# Antibody variants against an AbrB family transcriptional regulator

The surface this antibody Fv covers spans a helix, neighboring strands and a loop of an AbrB family transcriptional regulator from Thermoproteaceae. It mixes aromatic, basic and acidic side chains.

Target sequence: MGEEEGRRRSRSVDVEGELSKLPVDVSREDDELVVKVGKGRRLPEDEFRNTISKLKRMGFKFDPDTKTWRKRT

Starting antibody: VH: QLQLQESGPGLVKPSETLTLTCTVSGGSISGLFDLWVWIRQPPGKGLEWIGHIDDDGDADYNPSLKSRVTVSVDTSKNQFSLKLNSVAATDTALYYCAREDDLRKPSAFDIWGQGTLVTVSS VL: QSALTQPASVSGSPGQSITISCTGTSSNIGGRSSISWYQQHPGKAPELMIYKVSERPSGVSDRFSGSKSGNTASLTISGLQAEDEADYYCSSLASNYRTVFGGGTKLTVL

Modelled complex:
């Protein structure tokens, strides 16, 4: 355990774990996690909005150039 | 047809807080990929992006202003607002609100308010 | 000092073509396609002329065209007219997902 202390661990979000529950494809490019919504299919509107809202809460930013959601690691 | 209109004081004293409101009419503030934007232009100078907010309240700001600026949204009133703390003479500018539609016109401001001049003076 | 460099002024005669440049880096121009151009007449709000490097919104004359090569985006106005006299700004969504503007170019029609 002897690691550093400086953040509230009980409030941390498991980003990879939360992403695995969403209808998304995940990859890594350089220092970013890259997320594509839909797994190649059109989602129902409510599922799409829910997925987007969760990505925003996890700190992802939409890149309109690539139509992907990105977060620095 | 979507329209934006800025409102707020034209004169603010140094060290006080500037508050501006943008009212959205002819459409809803709640578009999933819509961003609601503040931009300013000092007299005789260029455009400066201040920041933006979506209808979920997620905001981002120009780093040069981030310590003093807050943008907020009130979807029930179809409005979003700018608060700029501790103003100085260099904050004198025309302030615009604008719409960014990242789905159809990525990172383009396709609808602008007419702008409101704010003068910071004693 | 702007993140995107534009000439301070350009001029042309009626009927000519002119080009306004907007130069940045790979992080804000070369590697980006979210690049826009705005026209601003005195006393008026800016108007979107070009988005996504080269797309025109509905209602914008086809005399306006946009392009990009390397780290330079360009706005070209053909068939120059007196009403084209205005200030022109470029913008981009940089790789940090924040908008930057060019410093602006005053176009004078001689």
């Amino acid at each position: 355990m002897g690691e550093e202390e400086g953040r509230r661990r009980s409030r941390s979000v498991d980003v990879e774990g939360e992403l695995s529950k969403l209808p998304v494809d995940v990859s890594r490019e350089d220092d970013e996690l890259v997320v594509k919504v839909g797994k190649g299919r059109r989602l129902p509107e409510d599922e799409f909005r829910n997925t987007i809202s969760k990505l925003k809460r996890m700190g992802f930013k939409f890149d309109p150039d690539t139509k992907t959601w990105r977060k620095r690691t | 047809q979507l329209q934006l209109q800025e409102s707020g004081p034209g004169l603010v004293k140094p060290s006080e807080t500037l508050t501006l409101t943008c009212t959205v009419s002819g459409g809803s503030i709640s578009g999933l990929f819509d961003l609601w934007v503040w931009i300013r232009q000092p007299p005789g100078k260029g455009l400066e992006w201040i920041g933006h907010i979506d209808d979920d309240g997620d905001a981002d700001y120009n780093p040069s202003l981030k310590s003093r600026v807050t943008v907020s949204v009130d979807t029930s009133k179809n409005q979003f607002s700018l608060k700029l703390n501790s103003v100085a003479a260099t904050d004198t500018a025309l302030y615009y609100c604008a719409r960014e539609d990242d789905l159809r016109k990525p990172s383009a401001f396709d609808i602008w308010g007419q702008g409101t001049l704010v003068t910071v003076s004693s | 000092q702007s993140a995107l460099t534009q000439p301070a002024s350009v001029s042309g005669s009626p009927g000519q073509s002119i080009t306004i440049s907007c130069t940045g880096t790979s992080s804000n121009i070369g590697g980006r396609s979210s690049i826009s151009w705005y026209q601003q007449h005195p006393g008026k709000a800016p108007e979107l002329m070009i988005y996504k490097v080269s797309e025109r919104p509905s209602g914008v004359s086809d005399r306006f065209s946009g392009s990009k090569s390397g780290n330079t985006a360009s706005l070209t106005i053909s068939g120059l007219q007196a009403e084209d006299e205005a200030d022109y700004y470029c913008s981009s969504l940089a790789s940090n997902y924040r908008t930057v503007f060019g410093g602006g170019t005053k176009l004078t029609v001689l």

Every interface here is computer-generated, and its effect on binding is predicted rather than measured. Each step ranks a variant against the current lead, initially the starting antibody. Antibody residues are labelled heavy or light and numbered sequentially along each chain.

## Step 1: light R32S

Could light R32S cost the antibody some of its grip?

Prediction: Yes, the grip loosens sharply. In CDR-L1, arginine forms salt bridges with target D63 and D65. Serine is short and uncharged, which may explain why the variant has no reliable modelled placement.

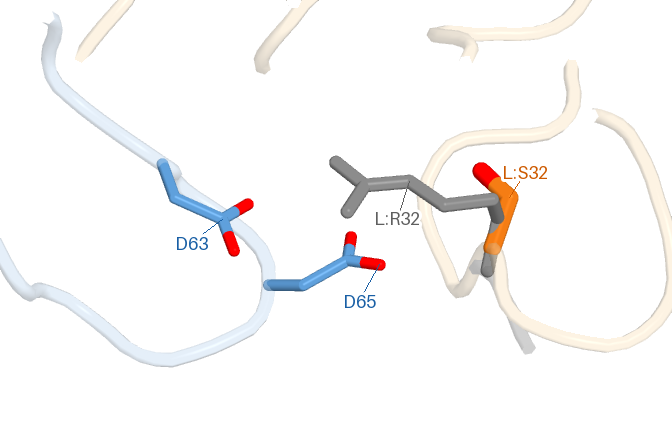
Light R32S overlaid on the earlier pose near target D63 and D65, with the old side chain gray, the new one orange and target residues blue. Only one of the repeated predictions is pictured each time, with dashes for its possible hydrogen bonds; the text counts only contacts that most of the models share.

## Step 2: heavy L103W

Does heavy L103W improve complementarity with the target?

Prediction: Yes, binding improves greatly. Leucine in CDR-H3 only grazes target K67. Tryptophan rests against target F62 and K67 and makes a backbone hydrogen bond with K67, while heavy F33 gains contact with target W69. The broad ring probably fills space that leucine leaves open. This variant becomes the current lead.

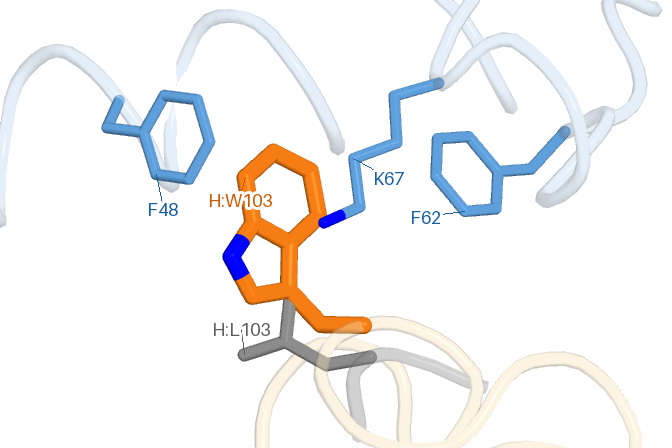
Heavy L103W with target F48, F62 and K67.

## Step 3: light S34R

Does light S34R retain, exceed or fall short of the current lead's binding?

Prediction: It falls far short. This CDR-L1 serine hydrogen-bonds to target D65. Arginine makes a salt bridge there and touches target P64, but light R32 loses its bridges to target D63 and D65. The two arginines may compete for one acidic patch.

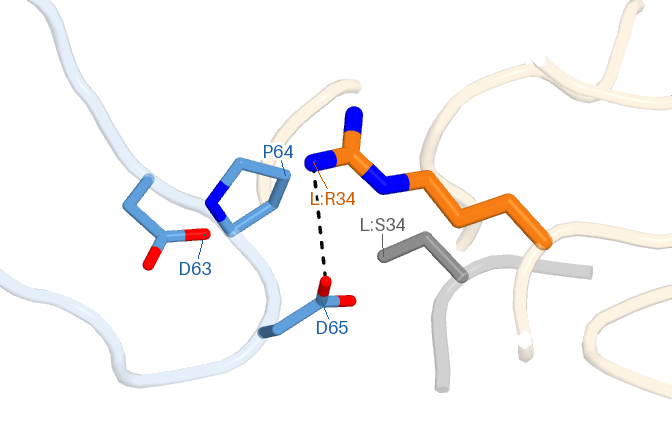
Light S34R with target D63, P64 and D65.

## Step 4: heavy P106L

Might heavy P106L weaken the antibody's hold?

Prediction: Yes, severely. Proline in CDR-H3 sits against target P64, whereas leucine finds no lasting contact. Heavy S107 takes up target P64, but heavy F33 loses target F62 and W69, heavy D102 loses target F62, and light K52 approaches the like-charged target K67. Proline's rigidity probably shapes the loop.

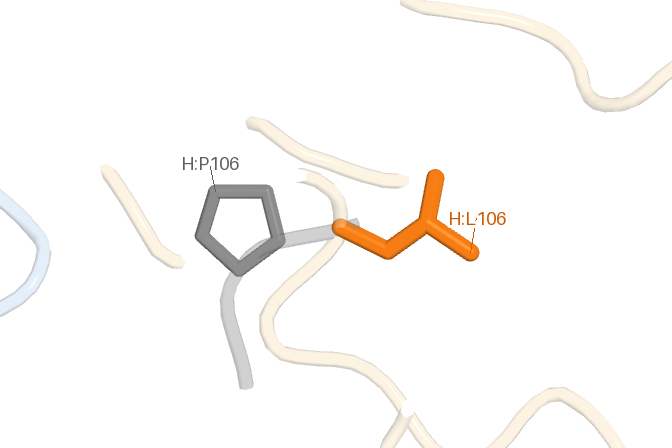
Heavy P106L, with the earlier antibody overlaid on the new pose.

## Step 5: light S33L

Does light S33L make a better fit?

Prediction: Yes, binding improves. This CDR-L1 position keeps its backbone hydrogen bond with target D65 and trades a side-chain hydrogen bond for packing against that residue. Light R32 stops packing there, but leucine's larger surface apparently more than compensates. The replacement is carried forward.

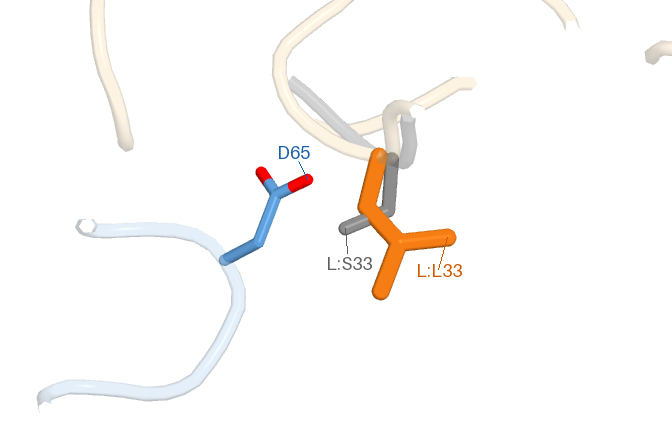
Light S33L with target D65.

## Step 6: heavy W103E

Does heavy W103E match, beat or trail the current lead?

Prediction: It trails. Glutamate preserves the backbone hydrogen bond with target K67 but gives up tryptophan's packing against target F48, F62 and K67. Although light R32 again packs against target D65, the missing ring seems to matter more.

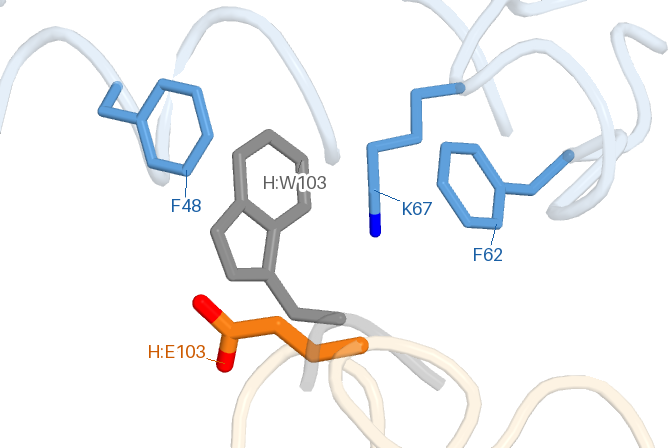
Heavy W103E with target F48, F62 and K67.

## Step 7: heavy D55H and heavy S107G

Could heavy D55H with heavy S107G loosen the grip?

Prediction: No, the grip tightens. In CDR-H2, aspartate skims target R49, and histidine skims both R49 and K56. In CDR-H3, glycine gives up serine's faint contact with target P64. Elsewhere, light R32 regains packing against target D65. These small changes do not clearly explain the gain, and neither replacement can be credited alone. Both join the current lead.

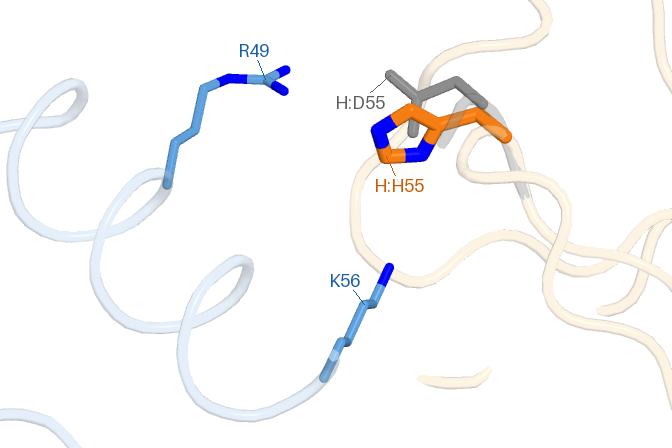
Heavy D55H with target R49 and K56.

## Step 8: heavy F33V and light L33Y

Do heavy F33V and light L33Y improve complementarity?

Prediction: No, binding worsens greatly. Phenylalanine in CDR-H1 nestles among target F48, I52, F62 and W69, while the smaller valine keeps no stable contact. Light Y33 retains the backbone hydrogen bond with target D65 but loses leucine's packing. Either loss could contribute.

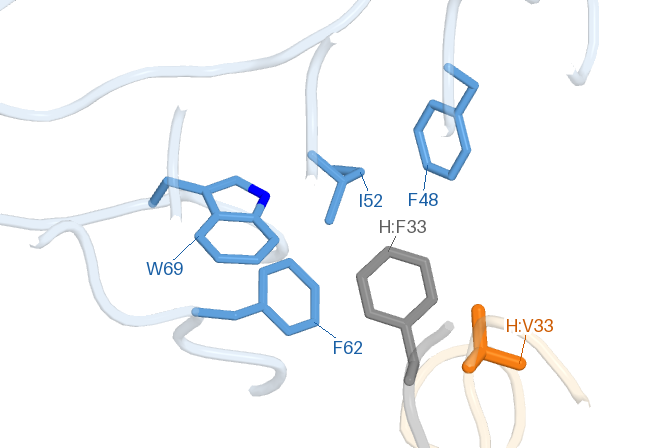
Heavy F33V with target F48, I52, F62 and W69.

## Step 9: heavy S30E and light S34F

With heavy S30E and light S34F, does binding hold, rise or fall?

Prediction: It falls steeply. Glutamate in CDR-H1 gains a backbone hydrogen bond with target R49, and light Y97 gains a hydrogen bond to target D63. Phenylalanine lies against target P64 and D65 but sacrifices serine's hydrogen bonds. Light R32 also loses its bridge to target D63, and light L33 its backbone bond with target D65. The ring may crowd CDR-L1, though its effect is not isolated.

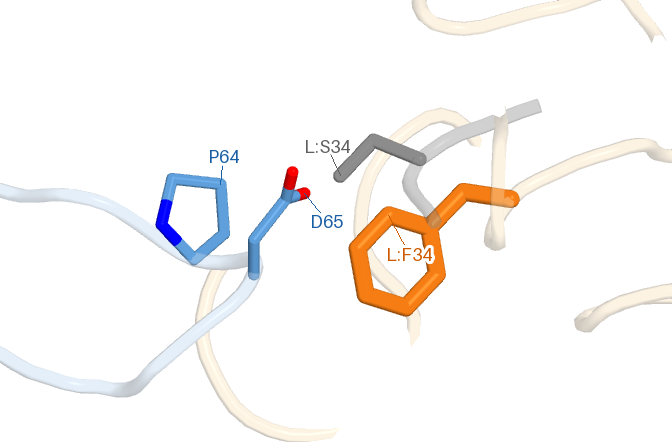
Light S34F with target P64 and D65.

## Step 10: heavy S30N

Could heavy S30N cost any grip?

Prediction: No, the grip stays about the same. Asparagine turns a glancing contact with target R49 into a backbone hydrogen bond, which seemingly adds little at the interface's edge. The current lead keeps serine.

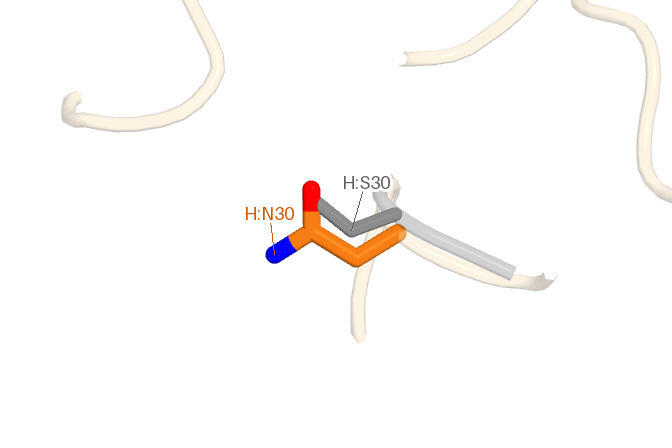
Close-up of heavy S30N.

## Step 11: light R32Y and light Y97H

Do light R32Y and light Y97H suit the target better?

Prediction: No, binding is far worse. Light Y32 only brushes target D65, without arginine's salt bridges. In CDR-L3, histidine exchanges tyrosine's packing against target K61 and D63 for a faint touch on target F62. The antibody shifts, and heavy F33 and light L33 lose packing against target I52 and D65, respectively. Lost charge pairing is one plausible cause.

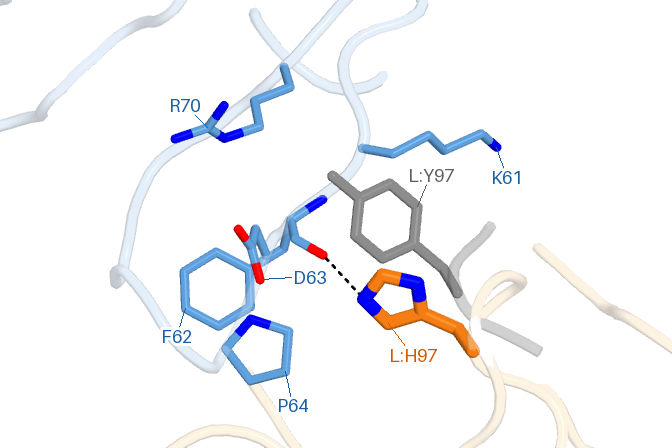
Light Y97H with target K61, F62, D63, P64 and R70.

## Step 12: heavy D102V

Does heavy D102V retain, exceed or fall short of the current lead's binding?

Prediction: It falls short. Aspartate in CDR-H3 lies against target F62 and P64. Valine keeps only the former, and heavy F33 loses target I52. A more hydrophobic side chain apparently does not ensure a closer fit.

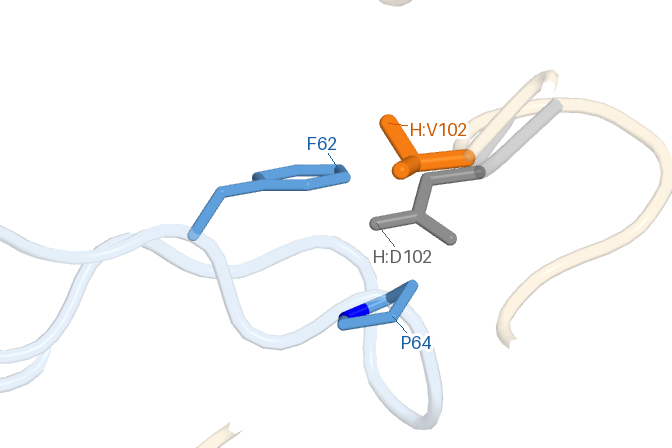
Heavy D102V with target F62 and P64.

## Step 13: heavy D56F and light Y97D

Might heavy D56F with light Y97D weaken the hold?

Prediction: Yes, drastically, and no trustworthy bound arrangement emerges. Phenylalanine cannot reproduce the CDR-H2 salt bridge to target K56, and light D97 would put negative charge near target D63, where tyrosine packs. Either could be responsible.

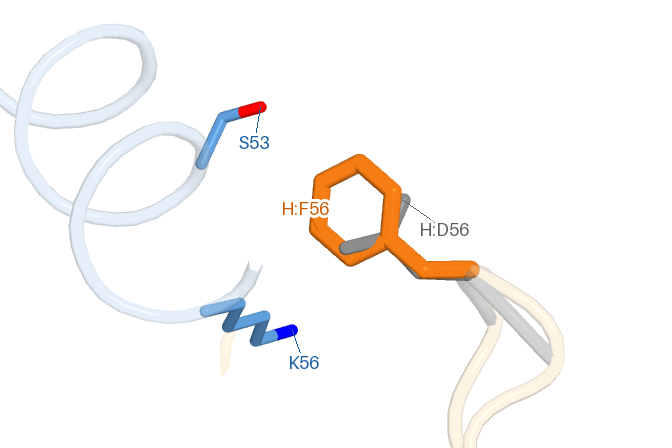
Heavy D56F overlaid on the earlier pose, with target S53 and K56.

## Step 14: heavy P106E

Does heavy P106E improve the fit?

Prediction: No, binding worsens greatly. Proline meets target P64, but the glutamate variant cannot be placed reliably. With leucine also faring badly, the likely requirement is proline's compact, rigid ring.

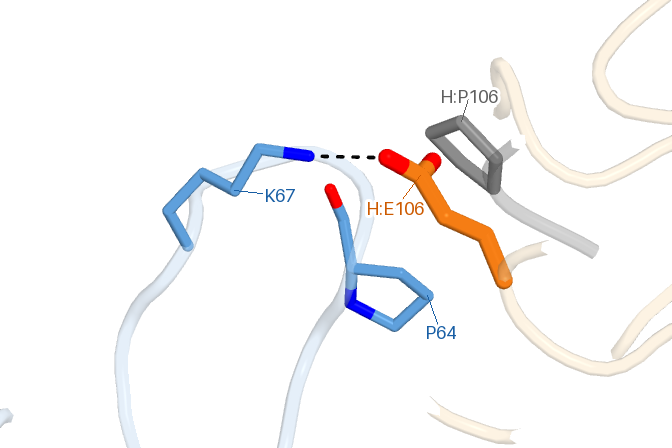
Heavy P106E with target P64 and K67.

## Step 15: heavy D102K

Does heavy D102K equal, surpass or lag behind the current lead?

Prediction: It lags. Like valine, lysine keeps contact with target F62 and loses target P64. Similar results from such different side chains suggest that aspartate fits this spot particularly well.

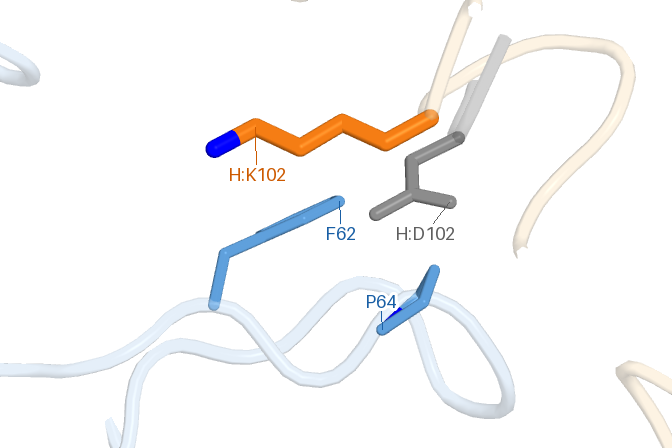
Heavy D102K with target F62 and P64.

## Step 16: heavy D56T and light S34D

Could heavy D56T and light S34D loosen the grip?

Prediction: Yes, by a wide margin, leaving no dependable model of the complex. Threonine lacks the charge to pair with target K56. Aspartate may repel target D65, to which serine hydrogen-bonds. Their effects cannot be separated here.

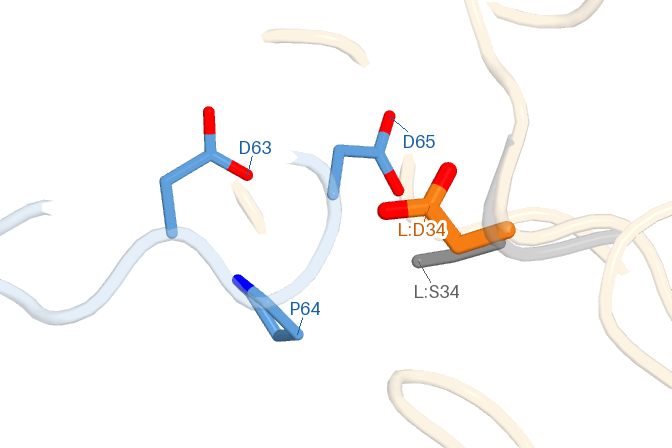
Light S34D overlaid on the earlier pose, with target D63, P64 and D65.

## Step 17: heavy D102V and heavy W103Q

Do heavy D102V and heavy W103Q improve complementarity?

Prediction: No, binding is much worse. Valine touches both target F62 and P64 this time, but glutamine loses tryptophan's packing and backbone bond, merely grazing target K67. Heavy F33 also loses target I52 and W69. Since heavy D102V alone costs less, removing the ring probably adds to the damage.

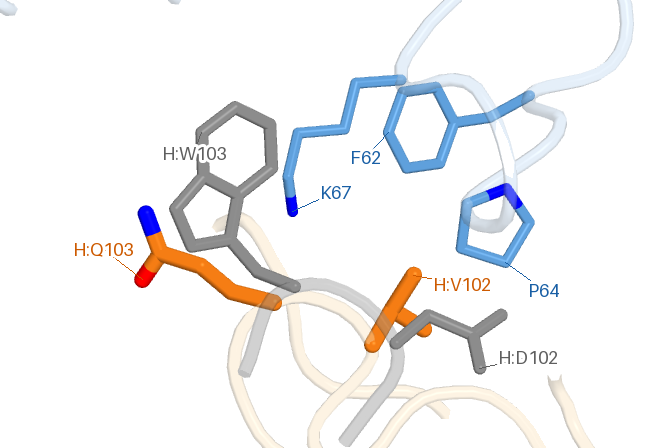
Heavy D102V and heavy W103Q with target F62, P64 and K67.

## The resulting antibody

The best design in the series carries heavy D55H, L103W and S107G together with light S33L. It is predicted to bind far better than the start, and its interface is modelled with confidence.

Final sequence: VH: QLQLQESGPGLVKPSETLTLTCTVSGGSISGLFDLWVWIRQPPGKGLEWIGHIDHDGDADYNPSLKSRVTVSVDTSKNQFSLKLNSVAATDTALYYCAREDDWRKPGAFDIWGQGTLVTVSS VL: QSALTQPASVSGSPGQSITISCTGTSSNIGGRLSISWYQQHPGKAPELMIYKVSERPSGVSDRFSGSKSGNTASLTISGLQAEDEADYYCSSLASNYRTVFGGGTKLTVL

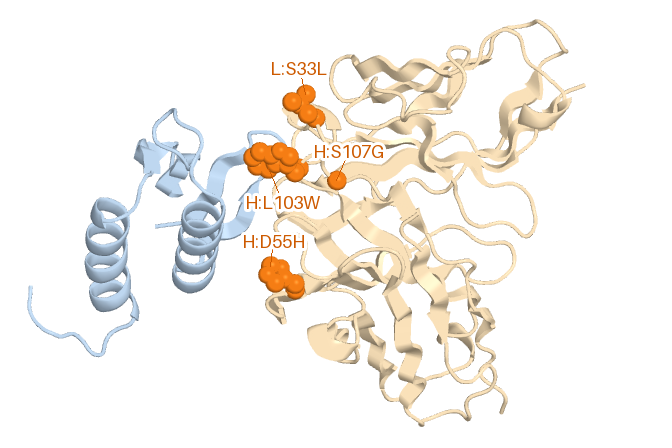
The final complex, with the target pale blue, the antibody pale orange and side chains that differ from the start as orange spheres.

## What this target wants

The predictions favor large aromatic side chains at heavy 33 and 103, covering the hydrophobic patch around target F48, I52, F62 and W69. Beside target P64, they favor proline at heavy 106 and aspartate at heavy 102.

At target D63 and D65, the preferred arrangement is a positive arginine at light 32, leucine at light 33 and a small, hydrogen-bonding serine at light 34. Heavy D54 and D56 pair with target K56, and light Y97 covers target K61 and D63, although none of these three is tested alone. Heavy H55 and G107 are supported only as a pair.

The predictions argue against shrinking the aromatic anchors, replacing the proline, removing salt bridges, or putting bulk or charge at light 34. A new contact is of little use if it displaces those around it.